Engineer: The target is an SKP1-like protein from Pentapetalae: MSITTENNEKMITLMSSDGEEFVVEEAVAAQSQTIKHLIEDGCSTEGSIPLPNVTGRVLSEVIQYCKKHSSSDDKEEKELEAWDAEFVKAADDHVALTDLMMAANFLDIKGLLDLVAQTLANMITGKSPEEVRRMWNIKNDFTPEEAEKVRKENQWAFE

The starting minibinder is: MSKAKKEVLQKIKKYREEAKKHPNDLRARVVYFGLGVGSIRLLPEEDQKELRRYENDLLDKYL

Predicted starting complex, target first:
């Protein structure tokens, strides 16, 4: 007889890159295809699953998204849309949204990646390159000579 | 050059290749731009400082 939860949910522990642990339902974590594959390979049986590219702050936000979208399969589409809008608004800025995008990509959470990508696309639509530079805090540390040297050294990555 | 810097440059090359598959898709371009910028900013400060000059280049190529 299980004494834990009535729904027989298996729990797993995720460990962020800065060592914070999160105990979540397996079904919630399985929103991530990356974590789902790790569970299927038995990697959760020895303890926590380390997520080396996701800080605890970002992972906390990812888990909130996954919980809402897991438990709300029975909910109205309108409710999820409103929740998603507040979720990305609470992310605060473009740097925080970029962090979520990085995590969604690493964890292969298509719904979250689509949400953040659309949010960022809406923010930059109609903006000038200079406005976009300010949004991402892209610094102007220019000497043209220095830029050319670095470009030559690393050109292969940017062709 | 550091191992971390080389890994980020390899990721940027892959992102660039993927973005070329979706030239008319703003969302895809935003994703690969953001992944490029985000990857640079995860580097240690010394490496980040050097590669941040490419952030403008990423902007020009993707957006």
């Amino acid at each position: 007889m299980s004494i834990t939860t009535e729904n027989n949910e298996k729990m797993i522990t995720l460990m962020s890159s800065d060592g914070e642990e999160f105990v979540v339902e397996e079904a919630v974590a399985a929103q991530s295809q990356t974590i789902k594959h790790l569970i299927e390979d038995g990697c959760s049986t020895e303890g926590s699953i380390p997520l080396p590219n996701v800080t605890g702050r970002v992972l906390s936000e990812v888990i909130q998204y996954c919980k809402k979208h897991s438990s709300s399969d029975d909910k109205e589409e309108k409710e999820l849309e409103a929740w998603d809008a507040e979720f990305v608004k609470a992310a605060d800025d473009h740097v925080a949204l970029t962090d979520l995008m990085m995590a969604a990509n690493f964890l292969d959470i298509k719904g979250l990646l689509d949400l953040v990508a659309q949010t960022l696309a809406n923010m930059i639509t109609g903006k000038s390159p200079e406005e976009v530079r300010r949004m991402w805090n892209i610094k102007n540390d220019f000497t043209p000579e220095e830029a050319e040297k670095v470009r030559k050294e690393n050109q292969w990555a940017f062709e | 050059m550091s191992k971390a810097k080389k890994e980020v440059l390899q990721k940027i090359k892959k992102y660039r290749e993927e973005a070329k598959k979706h030239p008319n898709d703003l969302r895809a371009r935003v994703v690969y731009f953001g992944l490029g910028v985000g990857s640079i900013r995860l580097l240690p400060e010394e490496d980040q400082k050097e590669l941040r000059r490419y952030e403008n280049d990423l902007l020009d190529k993707y957006l």

Analyst: Every structure and every effect on binding here comes from computation, not from measurement.

Engineer: The first mutation is V31I, in binder helix 2, where valine rests against the target's Met101. What happens?

Analyst: Predicted binding is essentially unchanged, so the starting design remains the current lead. Isoleucine meets target Leu113 and Ala117 instead, apparently an even trade of hydrophobic contacts.

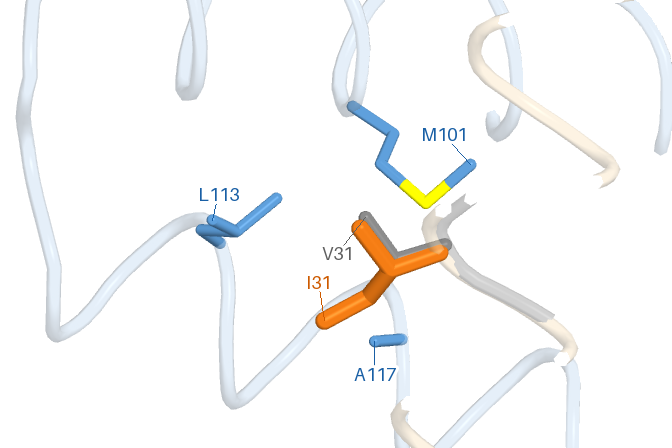
V31I is shown with the old side chain gray, the new one orange, and target Met101, Leu113 and Ala117 blue. Each close-up shows one of several predicted models, with close polar atoms joined by dashes; only those that persist from model to model count as bonds in the text.

Engineer: What about M1H with K13V? Met1 grazes target Asn154, while Lys13, in helix 1, touches target Trp156 and shares a backbone hydrogen bond with Ala157.

Analyst: Predicted affinity falls. His1 finds no stable partner, and Val13 touches target Phe158 without that hydrogen bond. Neither mutation can be blamed alone.

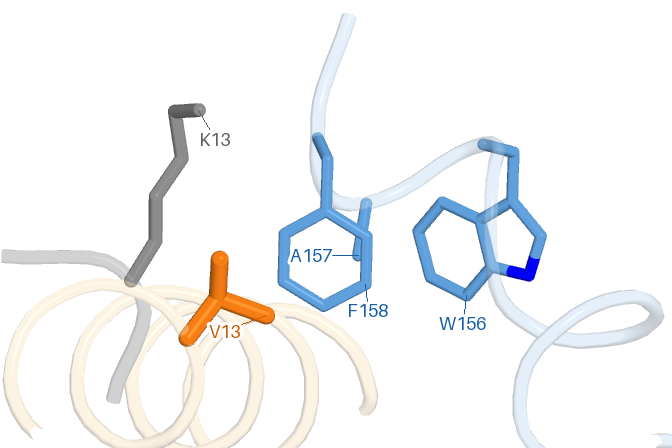
K13V is shown with target Trp156, Ala157 and Phe158.

Engineer: And R41Y? In helix 2, Arg41 hydrogen-bonds to the target backbone at Trp136 and Asn137.

Analyst: That brings a large predicted loss. The tyrosine's placement is uncertain, but it probably cannot replace arginine's multiple hydrogen-bond donors.

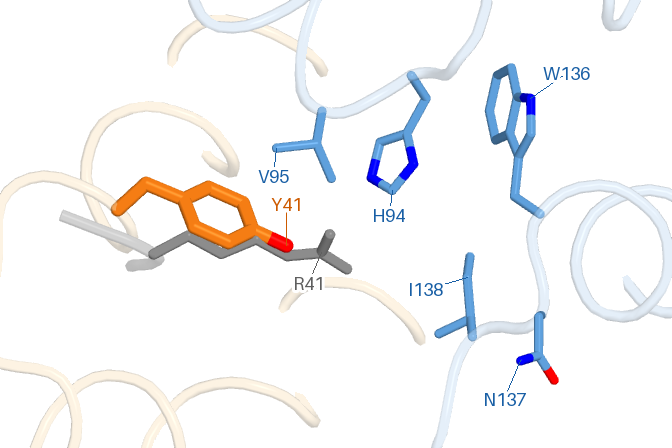
R41Y is shown near target Trp136, Asn137 and Ile138.

Engineer: Next is G34V, also in helix 2. The glycine scarcely reaches target Thr98, Met101 and Met102.

Analyst: Predicted affinity rises, and this mutant becomes the current lead. Valine nestles against target Thr98, Met101 and Leu120, likely filling a mostly hydrophobic space that glycine leaves empty.

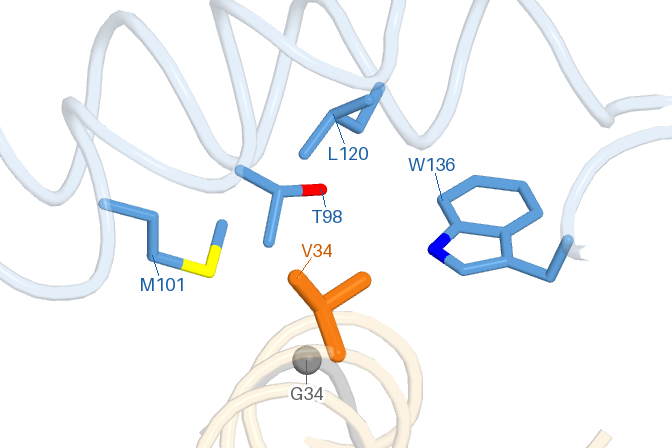
G34V is shown among target Thr98, Met101, Leu120 and Trp136.

Engineer: How about L26F with R53V? Leu26, in helix 2, brushes target Thr125, and Arg53, in helix 3, leans on target Phe142.

Analyst: The pair gives a predicted gain, and both are carried forward. Phe26 lies against target Ala121 and Ile124, and Val53 against target Phe142, Ala147, Val150 and Arg151. Broader nonpolar packing may explain it, though either mutation could be responsible.

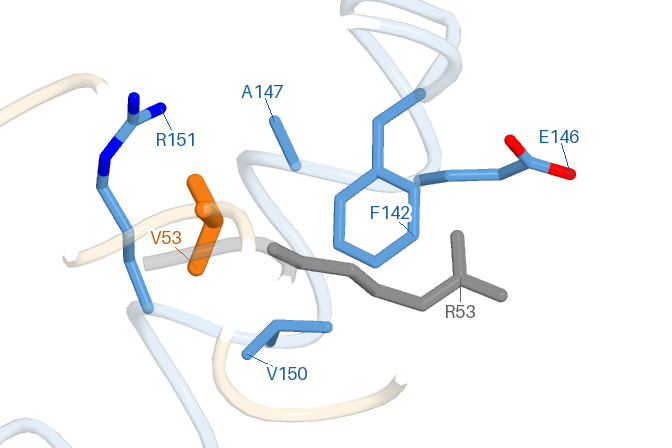
R53V is shown with target Phe142, Ala147, Val150 and Arg151.

Engineer: Now take L35Q with Y54L. Leu35, in helix 2, contacts target Met101, Met102 and Asn105; Tyr54, in helix 3, contacts target Asn154 and Phe158.

Analyst: This mutant ranks far lower than the current lead. Both positions keep their partners, and Leu54 adds target Val150 and Arg151. A polar amide beside two methionines may be costly, as may losing the aromatic ring.

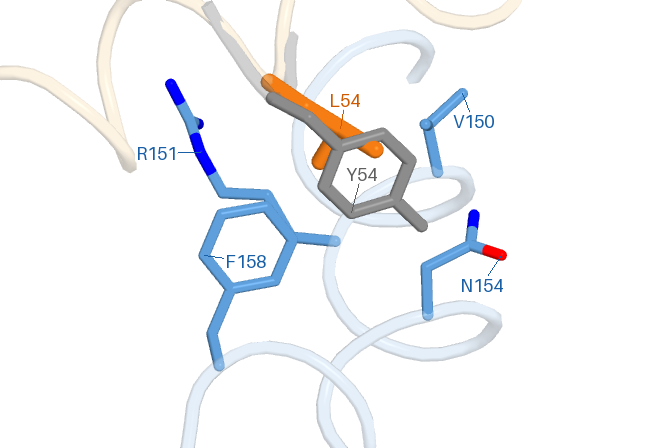
Y54L is shown with target Val150, Arg151, Asn154 and Phe158.

Engineer: What does N56Q do? In helix 3, Asn56 hydrogen-bonds to the target's Arg133 and Lys139 backbone, and touches Asn140.

Analyst: Predicted binding is reduced. Glutamine loses both bonds and only skims the target, suggesting that one extra carbon carries the amide out of position.

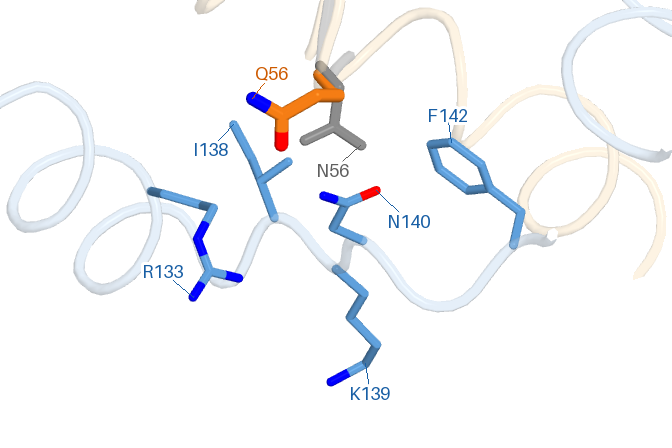
N56Q is shown with target Arg133, Lys139 and Asn140.

Engineer: And Y54W, replacing the tyrosine that lies against target Asn154 and Phe158?

Analyst: It ranks lower. Tryptophan keeps those neighbours, but the salt bridge from binder Asp57 to target Arg151 disappears. The larger ring may disturb its surroundings.

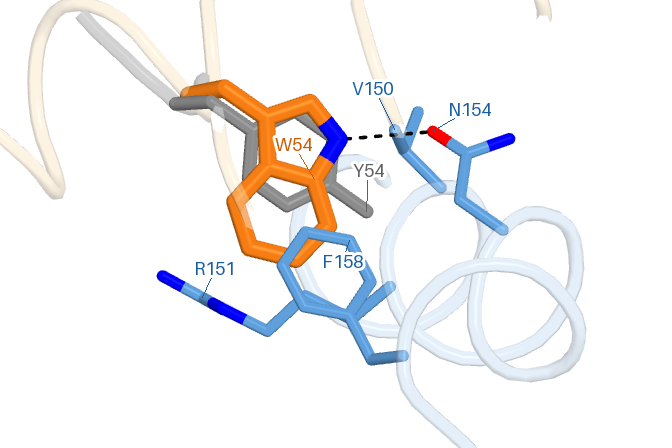
Y54W is shown beside target Arg151, Asn154 and Phe158.

Engineer: In helix 1, Arg16 rests on target Phe158. How does R16Q fare?

Analyst: It is expected to enhance affinity, and it joins the current lead. Glutamine hardly reaches Phe158, so the contacts do not explain the gain.

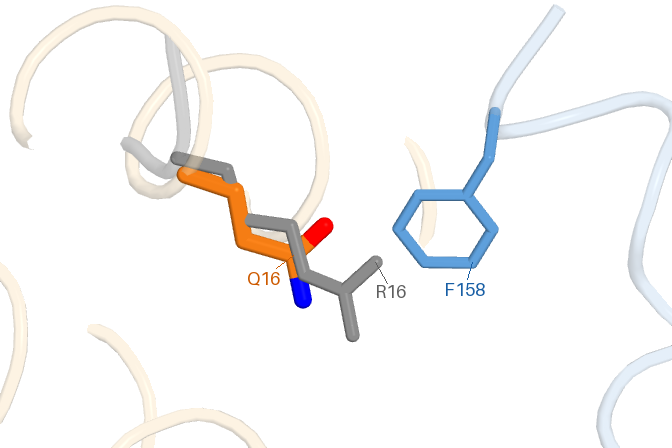
R16Q is shown beside target Phe158.

Engineer: What about R52K? In helix 3, Arg52 touches target Lys139 and forms a salt bridge with Asp141.

Analyst: Predicted affinity falls, although lysine keeps both interactions. Some packing shifts at binder Glu55 and Leu59, but no clear cause emerges.

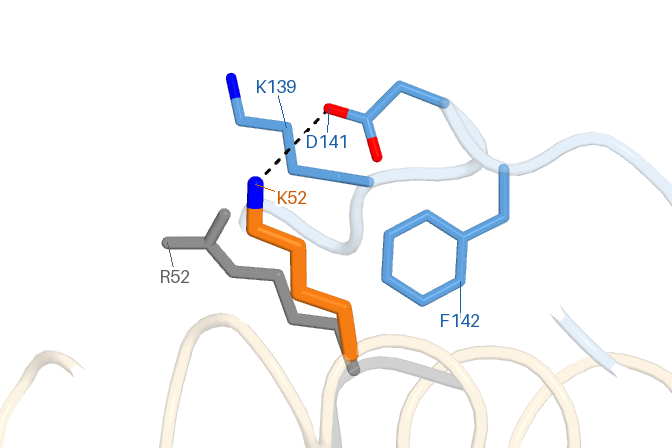
R52K is shown with target Lys139, Asp141 and Phe142.

Engineer: Next come E55Y and N56E together. Glu55 lies against target Ile138, and Asn56 bonds to target Arg133 and Lys139.

Analyst: Predicted binding is sharply reduced. Tyr55 keeps the Ile138 contact, and Glu56 forms a salt bridge with Arg133, but the bonds from binder positions 56 and 41 to the target backbone vanish. Glutamate's lack of a side-chain donor may contribute, though the two mutations are not separated.

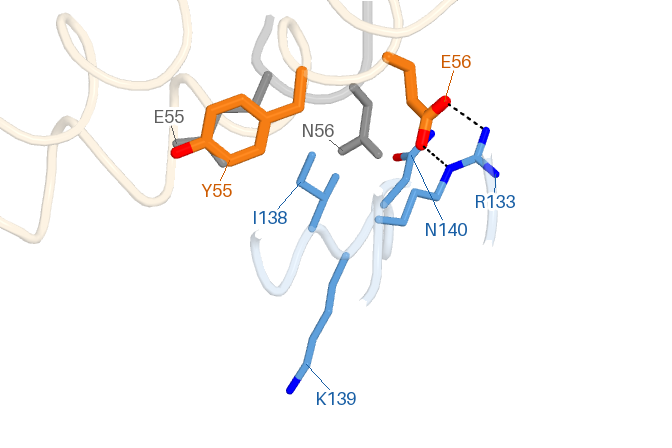
N56E and E55Y are shown with target Arg133, Ile138, Lys139 and Asn140.

Engineer: And Q16E with Y54F? Gln16 grazes target Phe158, while Tyr54 now contacts target Arg151 and Phe158.

Analyst: The result is a predicted loss. Glu16 has no lasting contact, and Phe54 sits against target Val150, Arg151 and Asn154, leaving Phe158. Either the new charge or the missing hydroxyl could matter.

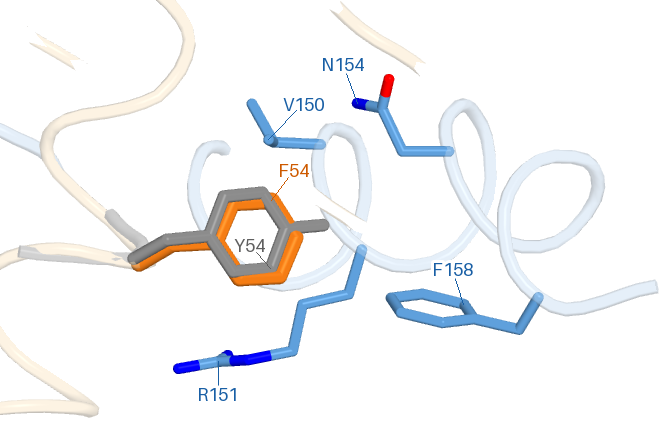
Y54F is shown with target Val150, Arg151, Asn154 and Phe158.

Engineer: Ser39, in helix 2, only brushes target Met102. What does S39M do?

Analyst: It ranks about level, so serine stays. Methionine makes the same glancing contact, so its extra hydrophobic surface seems to go unused.

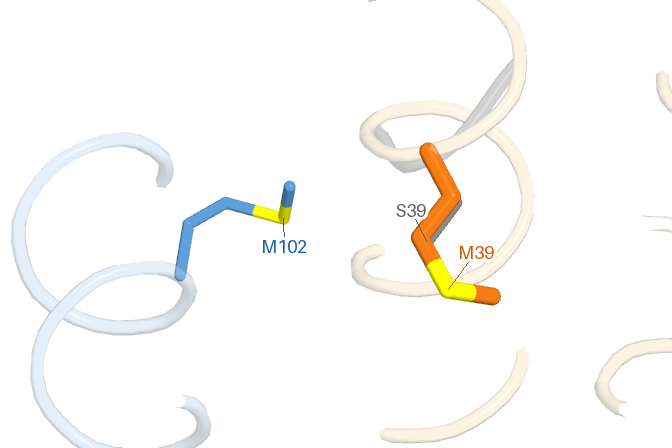
S39M is shown beside target Met102.

Engineer: How about D57S, at the helix 3 aspartate that pairs with target Arg151?

Analyst: Predicted affinity falls steeply. Serine holds no steady contact, and binder Val53 also loses touch with Arg151. The salt bridge probably anchors this stretch of helix.

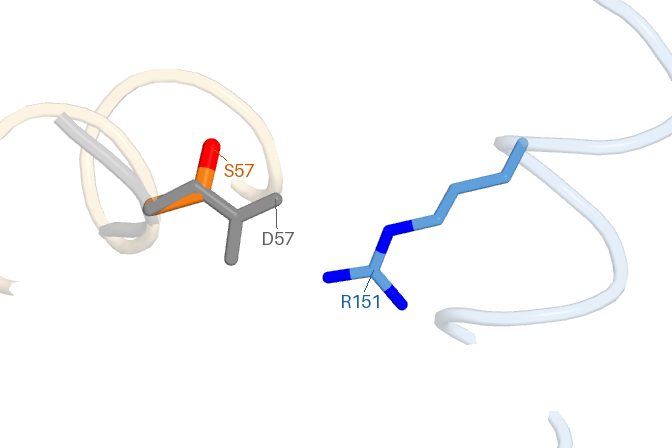
D57S is shown beside target Arg151.

Engineer: One turn along, Asp60 forms a salt bridge with target Arg133. What about D60Q?

Analyst: It is expected to reduce affinity. Neutral glutamine only grazes Arg133, which suggests that the charge pairing is useful.

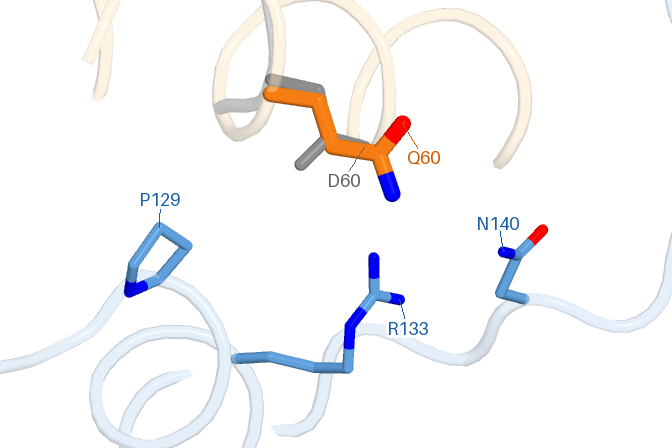
D60Q is shown with target Pro129, Arg133 and Asn140.

Engineer: Now Q16E comes with S39N. Gln16 and Ser39 lightly touch target Phe158 and Met102, respectively.

Analyst: This mutant ranks lower. Asn39 settles against Met102, while Glu16 again lacks a partner. Both mutants containing Q16E lose ground, which casts suspicion on glutamate without isolating it.

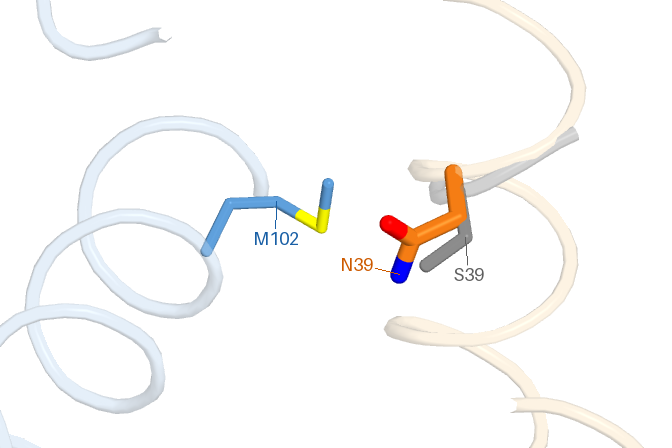
S39N is shown beside target Met102.

Engineer: What of R41K with D57N? Arg41 bonds to the target backbone at Trp136 and Asn137, and Asp57 pairs with target Arg151.

Analyst: The predicted loss is large. Neither replacement keeps a stable contact. As the earlier single mutations also suggest, these sites likely need arginine's branched donor group and aspartate's charge.

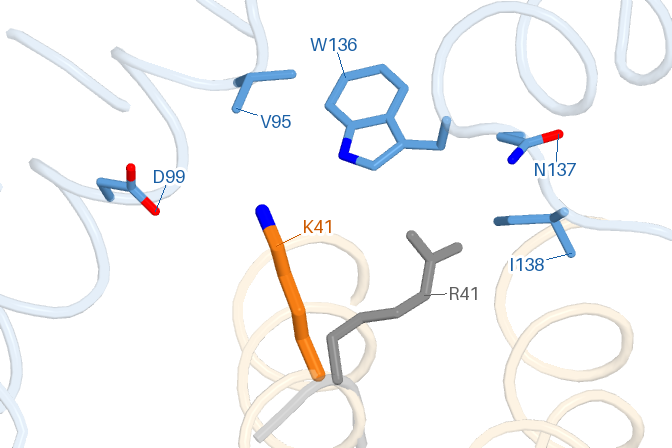
R41K is shown near target Asp99, Trp136 and Asn137.

Engineer: And K49R, in helix 3, where lysine just reaches target Phe142?

Analyst: Predicted binding is about the same, and the current lead stands. Arginine is equally peripheral, which probably explains the indifference.

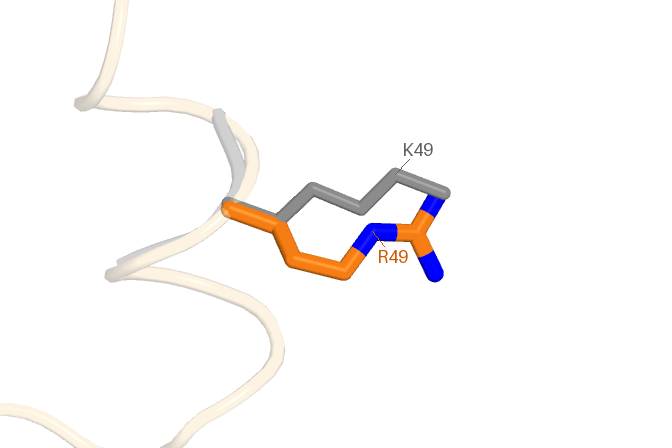
K49R is shown with no target residue near enough to draw.

Engineer: How does V53R with N56Y fare? Val53 contacts target Phe142, Ala147, Val150 and Arg151, and Asn56 bonds to target Arg133 and Lys139.

Analyst: It ranks far lower. Arg53 retains only Phe142 and Ala147. Tyr56 spreads over target Arg133, Ile138, Asn140 and Phe142 and bonds to Arg133 through its own backbone, but loses the Lys139 bond. Either mutation could be costly.

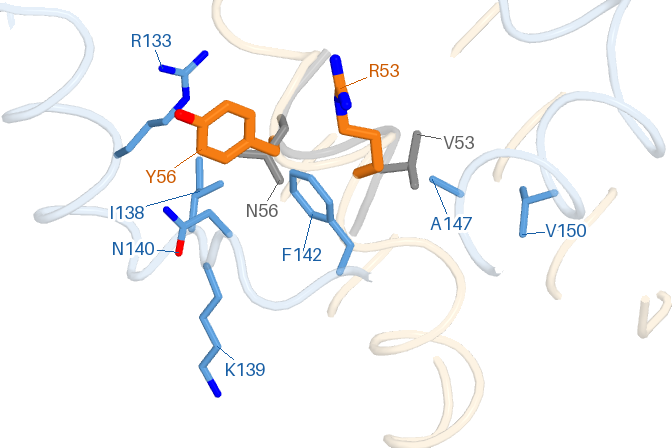
N56Y and V53R are shown with target Arg133, Lys139, Phe142 and Ala147.

Engineer: Which design is best overall?

Analyst: The one carrying G34V, L26F, R53V and R16Q, whose predicted binding is greatly improved over the start, with a confidently modelled interface.

Its sequence is: MSKAKKEVLQKIKKYQEEAKKHPNDFRARVVYFVLGVGSIRLLPEEDQKELRVYENDLLDKYL

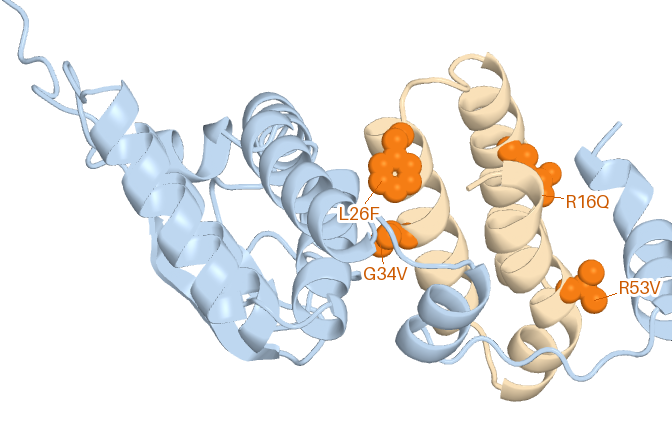
The final complex is shown with the target pale blue, the binder pale orange and the changed side chains as orange spheres.

Engineer: So what does this target want from a binder?

Analyst: The predictions favor a hydrophobic face on helix 2. Binder Phe26, Val30, Val31, Phe33, Val34 and Leu35 cover the target around Met101, Leu120, Ile124 and Trp136, with the clearest evidence for valine at 34. On helix 3, they favor tyrosine at 54 and probably compact valine at 53, while in helix 1 neutral glutamine is preferred to arginine at 16.

They also favor precisely matched polar groups on the binder: Arg41 for the target backbone at Trp136 and Asn137, Asn56 for target Arg133 and the Lys139 backbone, and Arg52, Asp57 and Asp60 for salt bridges with target Asp141, Arg151 and Arg133, respectively. They argue against neutralizing those aspartates, replacing Arg41, or assuming that similar side chains are interchangeable at 52, 54 and 56. Longer side chains at the marginal positions 39 and 49 bring no predicted gain.